The target, a bacterial peptidyl-prolyl cis-trans isomerase: MPKVIGFNYTLTNSNNEVLDTSSEHGPLLFLEGVGQIIPGLEEKVIGMAVGEKAKIDVAAADAYGNKNDELIIKVQKSQFPADAQLNIGDVFQVNQDQGLPPFTIVELQGEEVTLDGNHPLAGQDLTFDIEITEVREATDEEVAHGHAHGVGGVQH

The starting binder, a nanobody numbered sequentially along its chain: EVQLVESGGGLVQAGGSLRLFCAASGFTSGFGLTAWLRQAPGKRREWVADIIGMGGTKYADSVKDRFTISRDNAKNTVSLQMNSLKPEDTAIYFCARVEYTPVPDGSGPLKPIVYWGQGTQVTVSS

Structure prediction before any mutation:
């Protein structure tokens, strides 16, 4: 029987910058074995007991993966609206009919703009400080739906 | 299969507020990206804001300080609070979910899969 695991976390990058924390969102609950969280974190959390804490370093390959070079494209500034301000970090929808993700400007060189459509954390080593808050068997409904159900939704 | 349903759109006077909701059903990873985009009549669809599962939020310059994206993990929803609305915010608003999956052996680059909602109309009268 697969389990549902809940944990609090603080996520930092290699520069010790806090990227996210569960204190703003509530504990994260996931159904094991279905890919609800990154594999590098899941493999280290499975088997931990309620109240157990860990500092888990996850290499980029086991987190959001290496960057996909096919999602790094170069375009000309002339392809943008003439009055657009183009800054590093700006996000654009490049291809509205092809299901491509949003792209971020990562380089400006003359008339050339380099766009990156990868996950914002692709290629980054991550550190998770976690505390397990819940370990229970999944309900038949959660297994059938393929995800954990939130504590508040079930008990109200 | 992931399905997204937007709600909360409507007619509002300039200076007013609306809150949009994007409810997901089916499997969604806790680490995917959810974005709001909008398309005004005769215009290209433009990115408005996004939120990644464990990585923060980002906003287009035209909406920063007026719009706030947030998520509710228990309800599997993402919302967009829109304040100080202007007529130029009039558009169909879409939520999109991007799931990033590794190749089966875990060695290759991530591959995105994008799911779209049907859109919800926001009209801001002057």
């Amino acid at each position: 029987m697969p389990k549902v695991i809940g944990f609090n976390y603080t996520l930092t990058n290699s520069n010790n910058e806090v990227l996210d924390t569960s204190s703003e969102h509530g504990p994260l609950l996931f159904l094991e074995g279905v890919g609800q969280i990154i594999p590098g974190l899941e493999e280290k959390v499975i088997g931990m007991a309620v109240g157990e804490k860990a500092k888990i370093d996850v290499a980029a390959a086991d987190a959001y993966g290496n960057k996909n070079d096919e999602l790094i494209i170069k375009v000309q500034k002339s392809q943008f609206p003439a009055d657009a301000q183009l800054n590093i970090g700006d996000v654009f929808q490049v291809n509205q009919d092809q299901g491509l993700p949003p792209f971020t400007i990562v380089e400006l060189q003359g008339e050339e703009v380099t766009l990156d459509g990868n996950h914002p954390l692709a290629g980054q080593d991550l550190t998770f400080d976690i505390e397990i808050t819940e370990v229970r068997e999944a309900t038949d409904e959660e297994v059938a739906h393929g995800h954990a159900h939130g504590v508040g939704g079930v008990q109200h | 299969e992931v399905q997204l349903v937007e709600s909360g759109g409507g007619l509002v006077q300039a200076g007013g507020s609306l809150r949009l909701f994007c409810a997901a059903s089916g499997f969604t990873s806790g680490f995917g990206l959810t974005a709001w985009l909008r398309q005004a009549p005769g215009k290209r669809r433009e990115w408005v804001a996004d939120i990644i599962g464990m990585g923060g939020t980002k906003y287009a310059d035209s909406v920063k300080d007026r719009f706030t994206i947030s998520r509710d993990n228990a309800k599997n929803t993402v919302s967009l609070q829109m304040n100080s609305l202007k007529p130029e915010d009039t558009a169909i608003y879409f939520c999109a979910r991007v799931e990033y999956t590794p190749v089966p052996d875990g060695s290759g680059p991530l591959k995105p899969i994008v799911y779209w909602g049907q859109g919800t109309q926001v009209t801001v009268s002057s």

The site had several parts. In the nanobody's CDR2, M54 lay against the target's Y9, L28 and F128, and I52 against its H119, P120 and L121. CDR1 followed the target's V34–I38 loop, while CDR3 reached target residues including N68, L71 and P101. All structures and binding outcomes here are predictions, with no affinity measurements behind them.

## T28→N

T28→N was evaluated against the starting design and hurt predicted binding. This CDR1 threonine had only grazed the target's Q36, yet the asparagine variant could not be placed reliably. So light a contact did not explain the loss, and the start remained the incumbent.

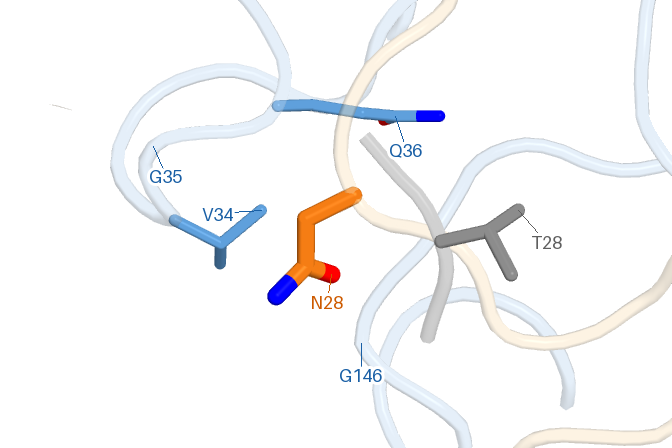
T28→N, with the old side chain gray, the new one orange, and target V34, G35 and Q36 blue. These views use one predicted model apiece and draw its polar contacts as dashes; the text counts only contacts that most of the models share.

## M54→L

For M54→L, modelled binding deteriorated sharply. Methionine had nestled against the target's Y9, L28 and F128, whereas leucine gave no dependable pose. Both are hydrophobic, so the pocket may have needed methionine's longer, unbranched shape.

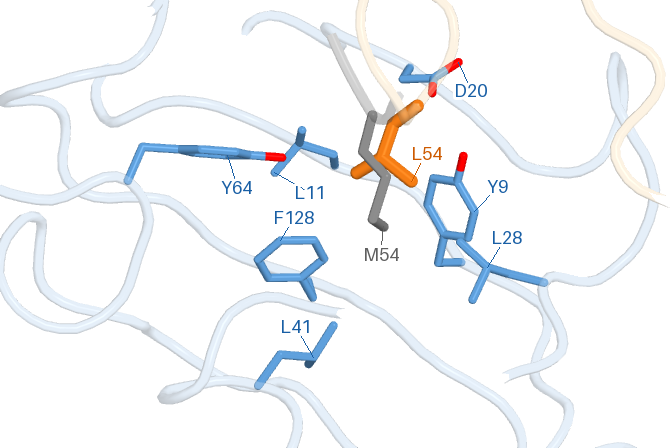
M54→L overlaid on the earlier pose, with target Y9, L28 and F128.

## F31→I

With F31→I, recognition of the target was expected to improve. Phenylalanine in CDR1 had touched the target's Q36, I37, I38 and Y64. Isoleucine kept I38, Y64 and a backbone hydrogen bond to target H119, while binder G30 gained a backbone bond with target G35. The smaller hydrophobe perhaps let the loops settle together. This variant became the incumbent.

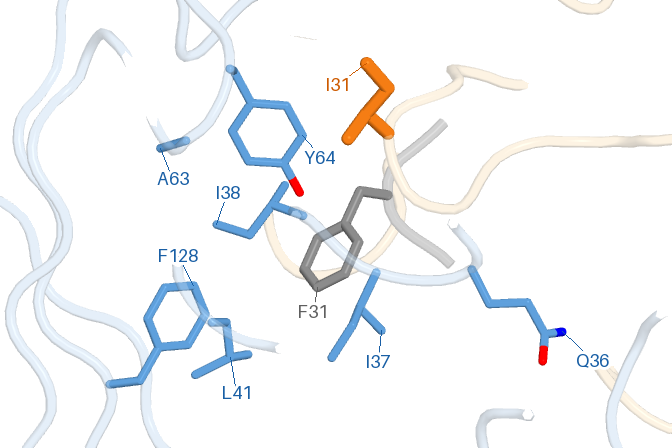
F31→I beside target Q36, I37, I38 and Y64.

## G32→Y

G32→Y badly hurt predicted binding. The CDR1 glycine had made no lasting target contact, and tyrosine left the binder's placement uncertain. Contacts offered no explanation, though the loop may have lacked room for a ring.

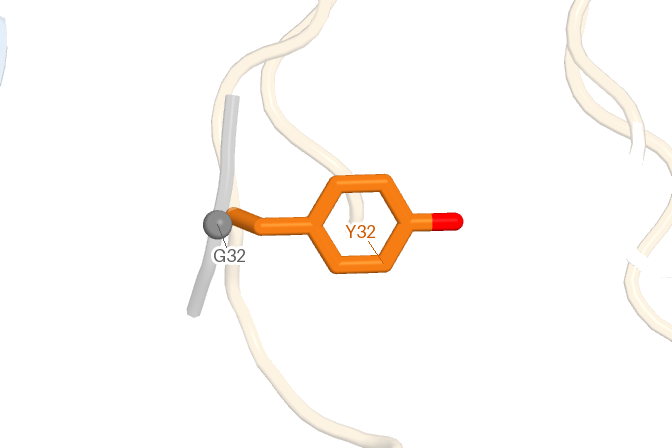
G32→Y overlaid on the earlier pose, with no target residue close enough to draw.

## D105→G

For D105→G, computed binding fell steeply. The CDR3 aspartate had merely brushed target A61, and glycine held no steady contact. Elsewhere, binder G30, V98 and W116 lost their respective contacts with target G35, P101 and Q93. Glycine may have loosened CDR3, with effects spreading across the interface.

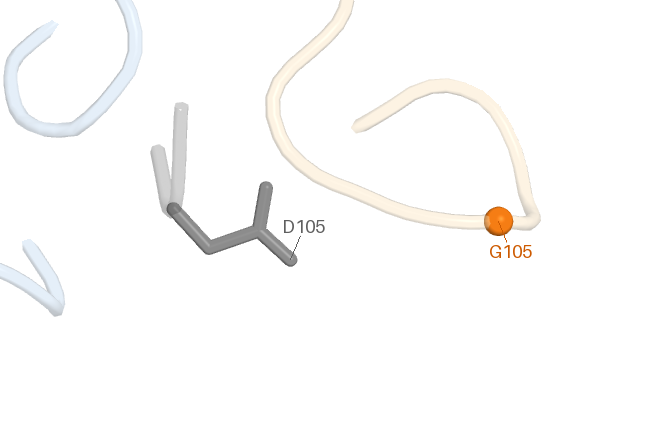
D105→G, with the old binder overlaid on the new pose and no target residue nearby.

## G55→N

Recognition was expected to be far poorer with G55→N. This CDR2 glycine had rested lightly against the target's L11, L19 and D20, and the variant found no convincing pose. There was probably little space for a side chain there.

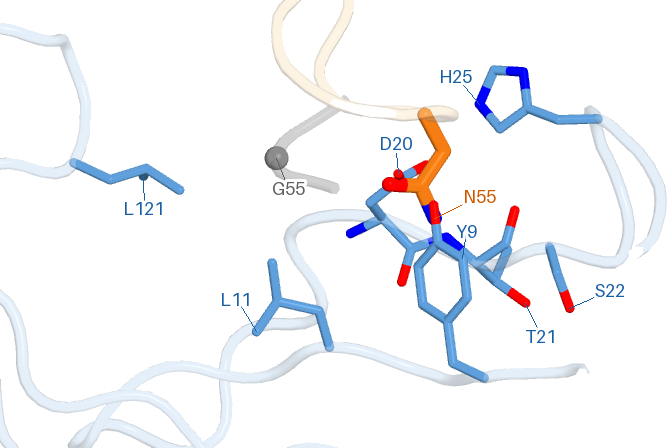
G55→N overlaid on the earlier pose, with target Y9, L11 and D20.

## V114→W

V114→W did heavy damage to modelled binding. Valine in CDR3 had sat against the target's L100 and P101; with tryptophan, no reliable arrangement emerged. This hydrophobic patch may have been sensitive to side-chain size.

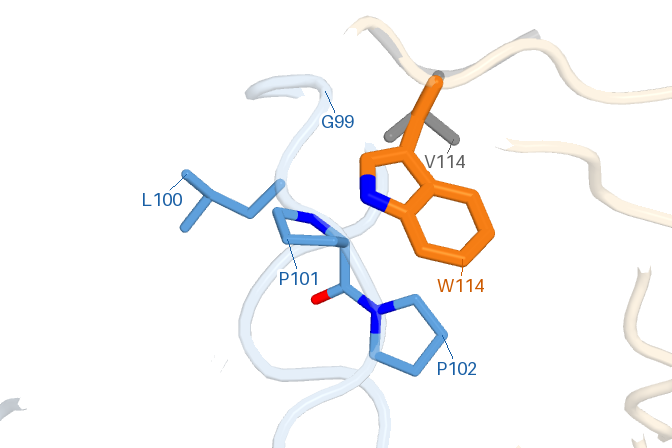
V114→W overlaid on the earlier pose, with target G99–P102.

## V114→I

For V114→I, predicted binding also deteriorated greatly. One extra carbon was enough to turn valine's fit against target L100 and P101 into an uncertain pose. Together, the two replacements suggested little tolerance for anything larger, and valine stayed.

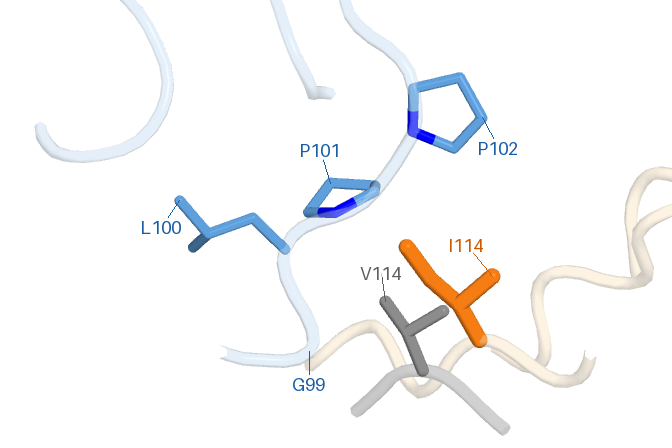
V114→I beside target G99–P102.

## P109→D

With P109→D, recognition was predicted to improve. Proline and aspartate both lay against target N68, but far from this CDR3 position, binder G55 gained a backbone hydrogen bond to target D20. Removing proline's rigid ring may have let the nanobody seat better. The incumbent now carried F31→I + P109→D.

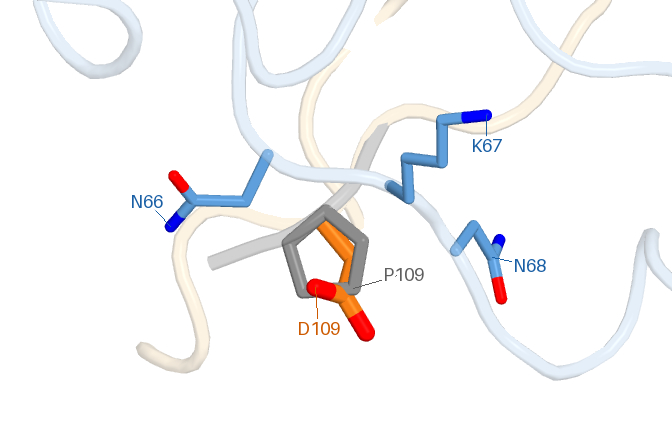
P109→D beside target N66, K67 and N68.

## M54→T

M54→T severely hurt computed binding. In the incumbent, methionine touched the target's F7, Y9, L28 and F128, and its backbone bonded to target Y64. The threonine variant had no trustworthy pose. Like leucine, threonine is shorter and branched, and it probably could not fill this largely aromatic pocket.

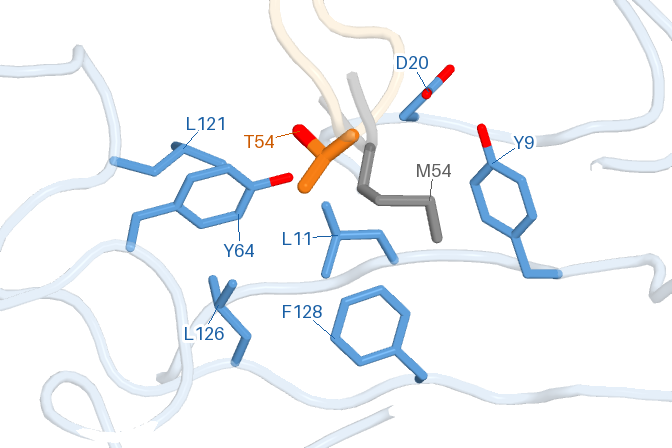
M54→T overlaid on the earlier pose, with target Y9, Y64 and F128.

## L110→I

For L110→I, modelled binding deteriorated. Either residue at this CDR3 position made a backbone hydrogen bond to target N68, so the contacts left the difference unexplained. Leucine was retained.

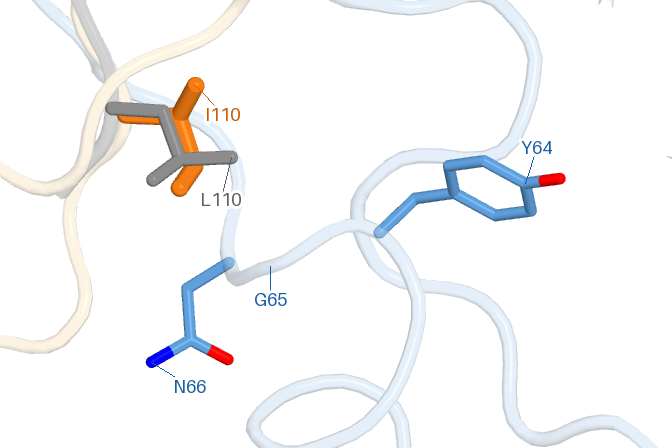
L110→I beside target Y64, G65 and N66.

## I31→N

Recognition was expected to suffer greatly with I31→N. Isoleucine had leaned on the target's I38 and Y64 and bonded through its backbone to target H119, but asparagine held no steady contact. The pose shifted, and binder G30, D109 and V114 lost their respective contacts with target Q36, N68 and G99. A polar amide likely suited this greasy surface less than isoleucine or phenylalanine did.

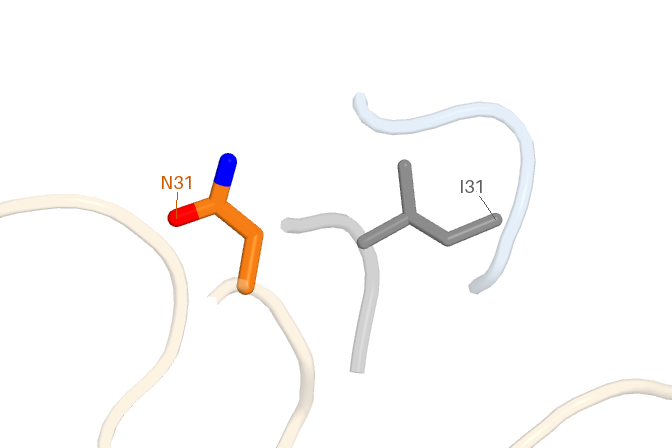
I31→N, with the old binder overlaid on the new pose and no target residue nearby.

## I52→R

I52→R sharply reduced predicted binding. The CDR2 isoleucine had fitted against target H119, P120 and L121, while arginine left the complex unresolved. A long, charged side chain was probably a poor match for that mostly nonpolar patch.

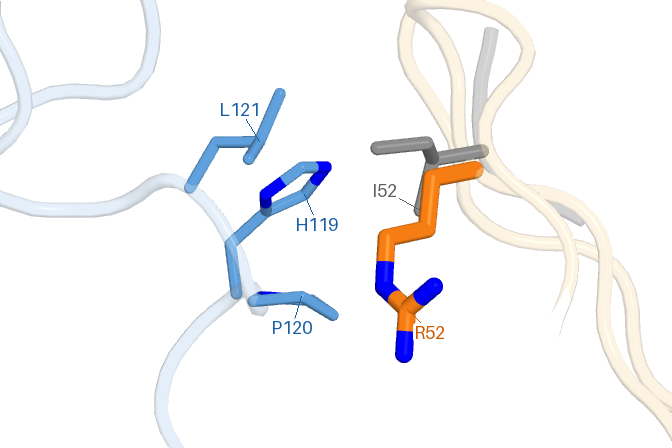
I52→R overlaid on the earlier pose, with target H119, P120 and L121.

## G108→S

For G108→S, computed binding was much worse. Glycine had only skimmed target N66, yet the serine variant could not be positioned with confidence. That contact explained little; CDR3 may have needed a backbone turn that glycine makes easily.

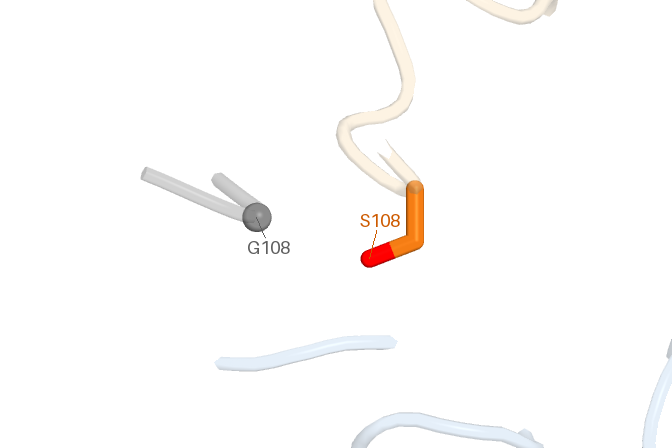
G108→S overlaid on the earlier pose, with no target residue close enough to draw.

## P112→L

With P112→L, recognition was predicted to deteriorate severely. The CDR3 proline had touched both L71 and P101 of the target, and leucine yielded no reliable pose. The compact ring may have both fitted that spot and braced the loop.

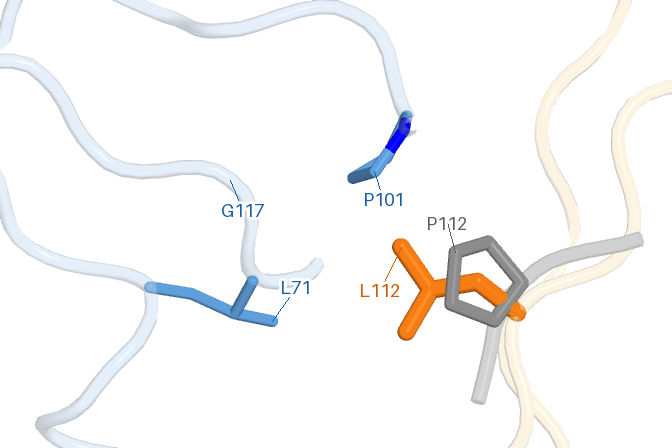
P112→L beside target L71, P101 and G117.

## K58→R

K58→R helped predicted binding. Lysine in CDR2 had hydrogen-bonded to the backbone of target G89 and lain against target V91. Arginine instead bonded to the target's T104 and rested on its P120, perhaps thanks to a longer reach and broader hydrogen-bonding tip. Binder D72 gained contact with target V154, while binder G30 lost its backbone bond to target Q36. The mutation was kept.

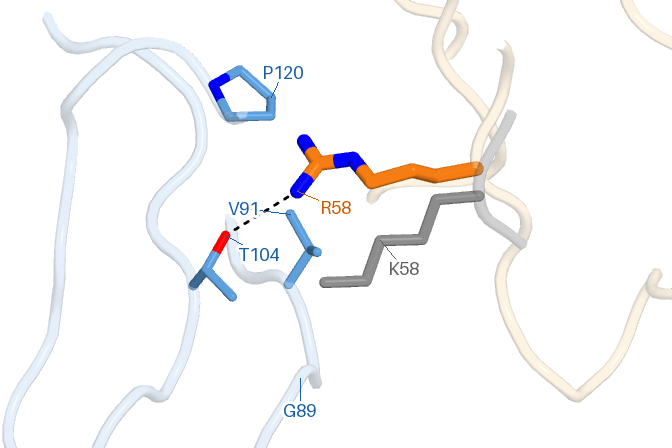
K58→R beside target G89, V91, T104 and P120.

## The design and its target

The best design combined F31→I + K58→R + P109→D: EVQLVESGGGLVQAGGSLRLFCAASGFTSGIGLTAWLRQAPGKRREWVADIIGMGGTRYADSVKDRFTISRDNAKNTVSLQMNSLKPEDTAIYFCARVEYTPVPDGSGDLKPIVYWGQGTQVTVSS

Its predicted binding was far better than the start's, although the interface was modelled with only moderate confidence.

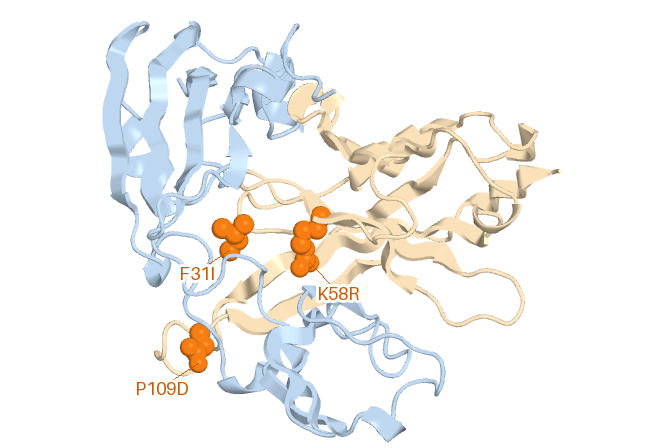
The whole complex, with the target pale blue, the binder pale orange, and side chains changed from the start as orange spheres.

Against this target, the predictions favored closely fitted hydrophobic side chains on the binder. Long, unbranched M54 occupied the pocket around target Y9 and F128, I31 met target I38 and Y64, and I52 covered the target's H119–L121 loop. Compact P112 and V114 sat along the target's G99–P101 stretch.

Around those anchors, they favored arginine at binder position 58 to reach target T104, and D109 and L110 beside target N68. They also favored keeping binder G32, G55, D105 and G108, which probably mattered for loop shape or clearance, along with T28. The changes they disfavored were polar or charged side chains at binder positions 31 and 52, shorter branched ones at 54, and extra bulk at 112, 114 or those glycines.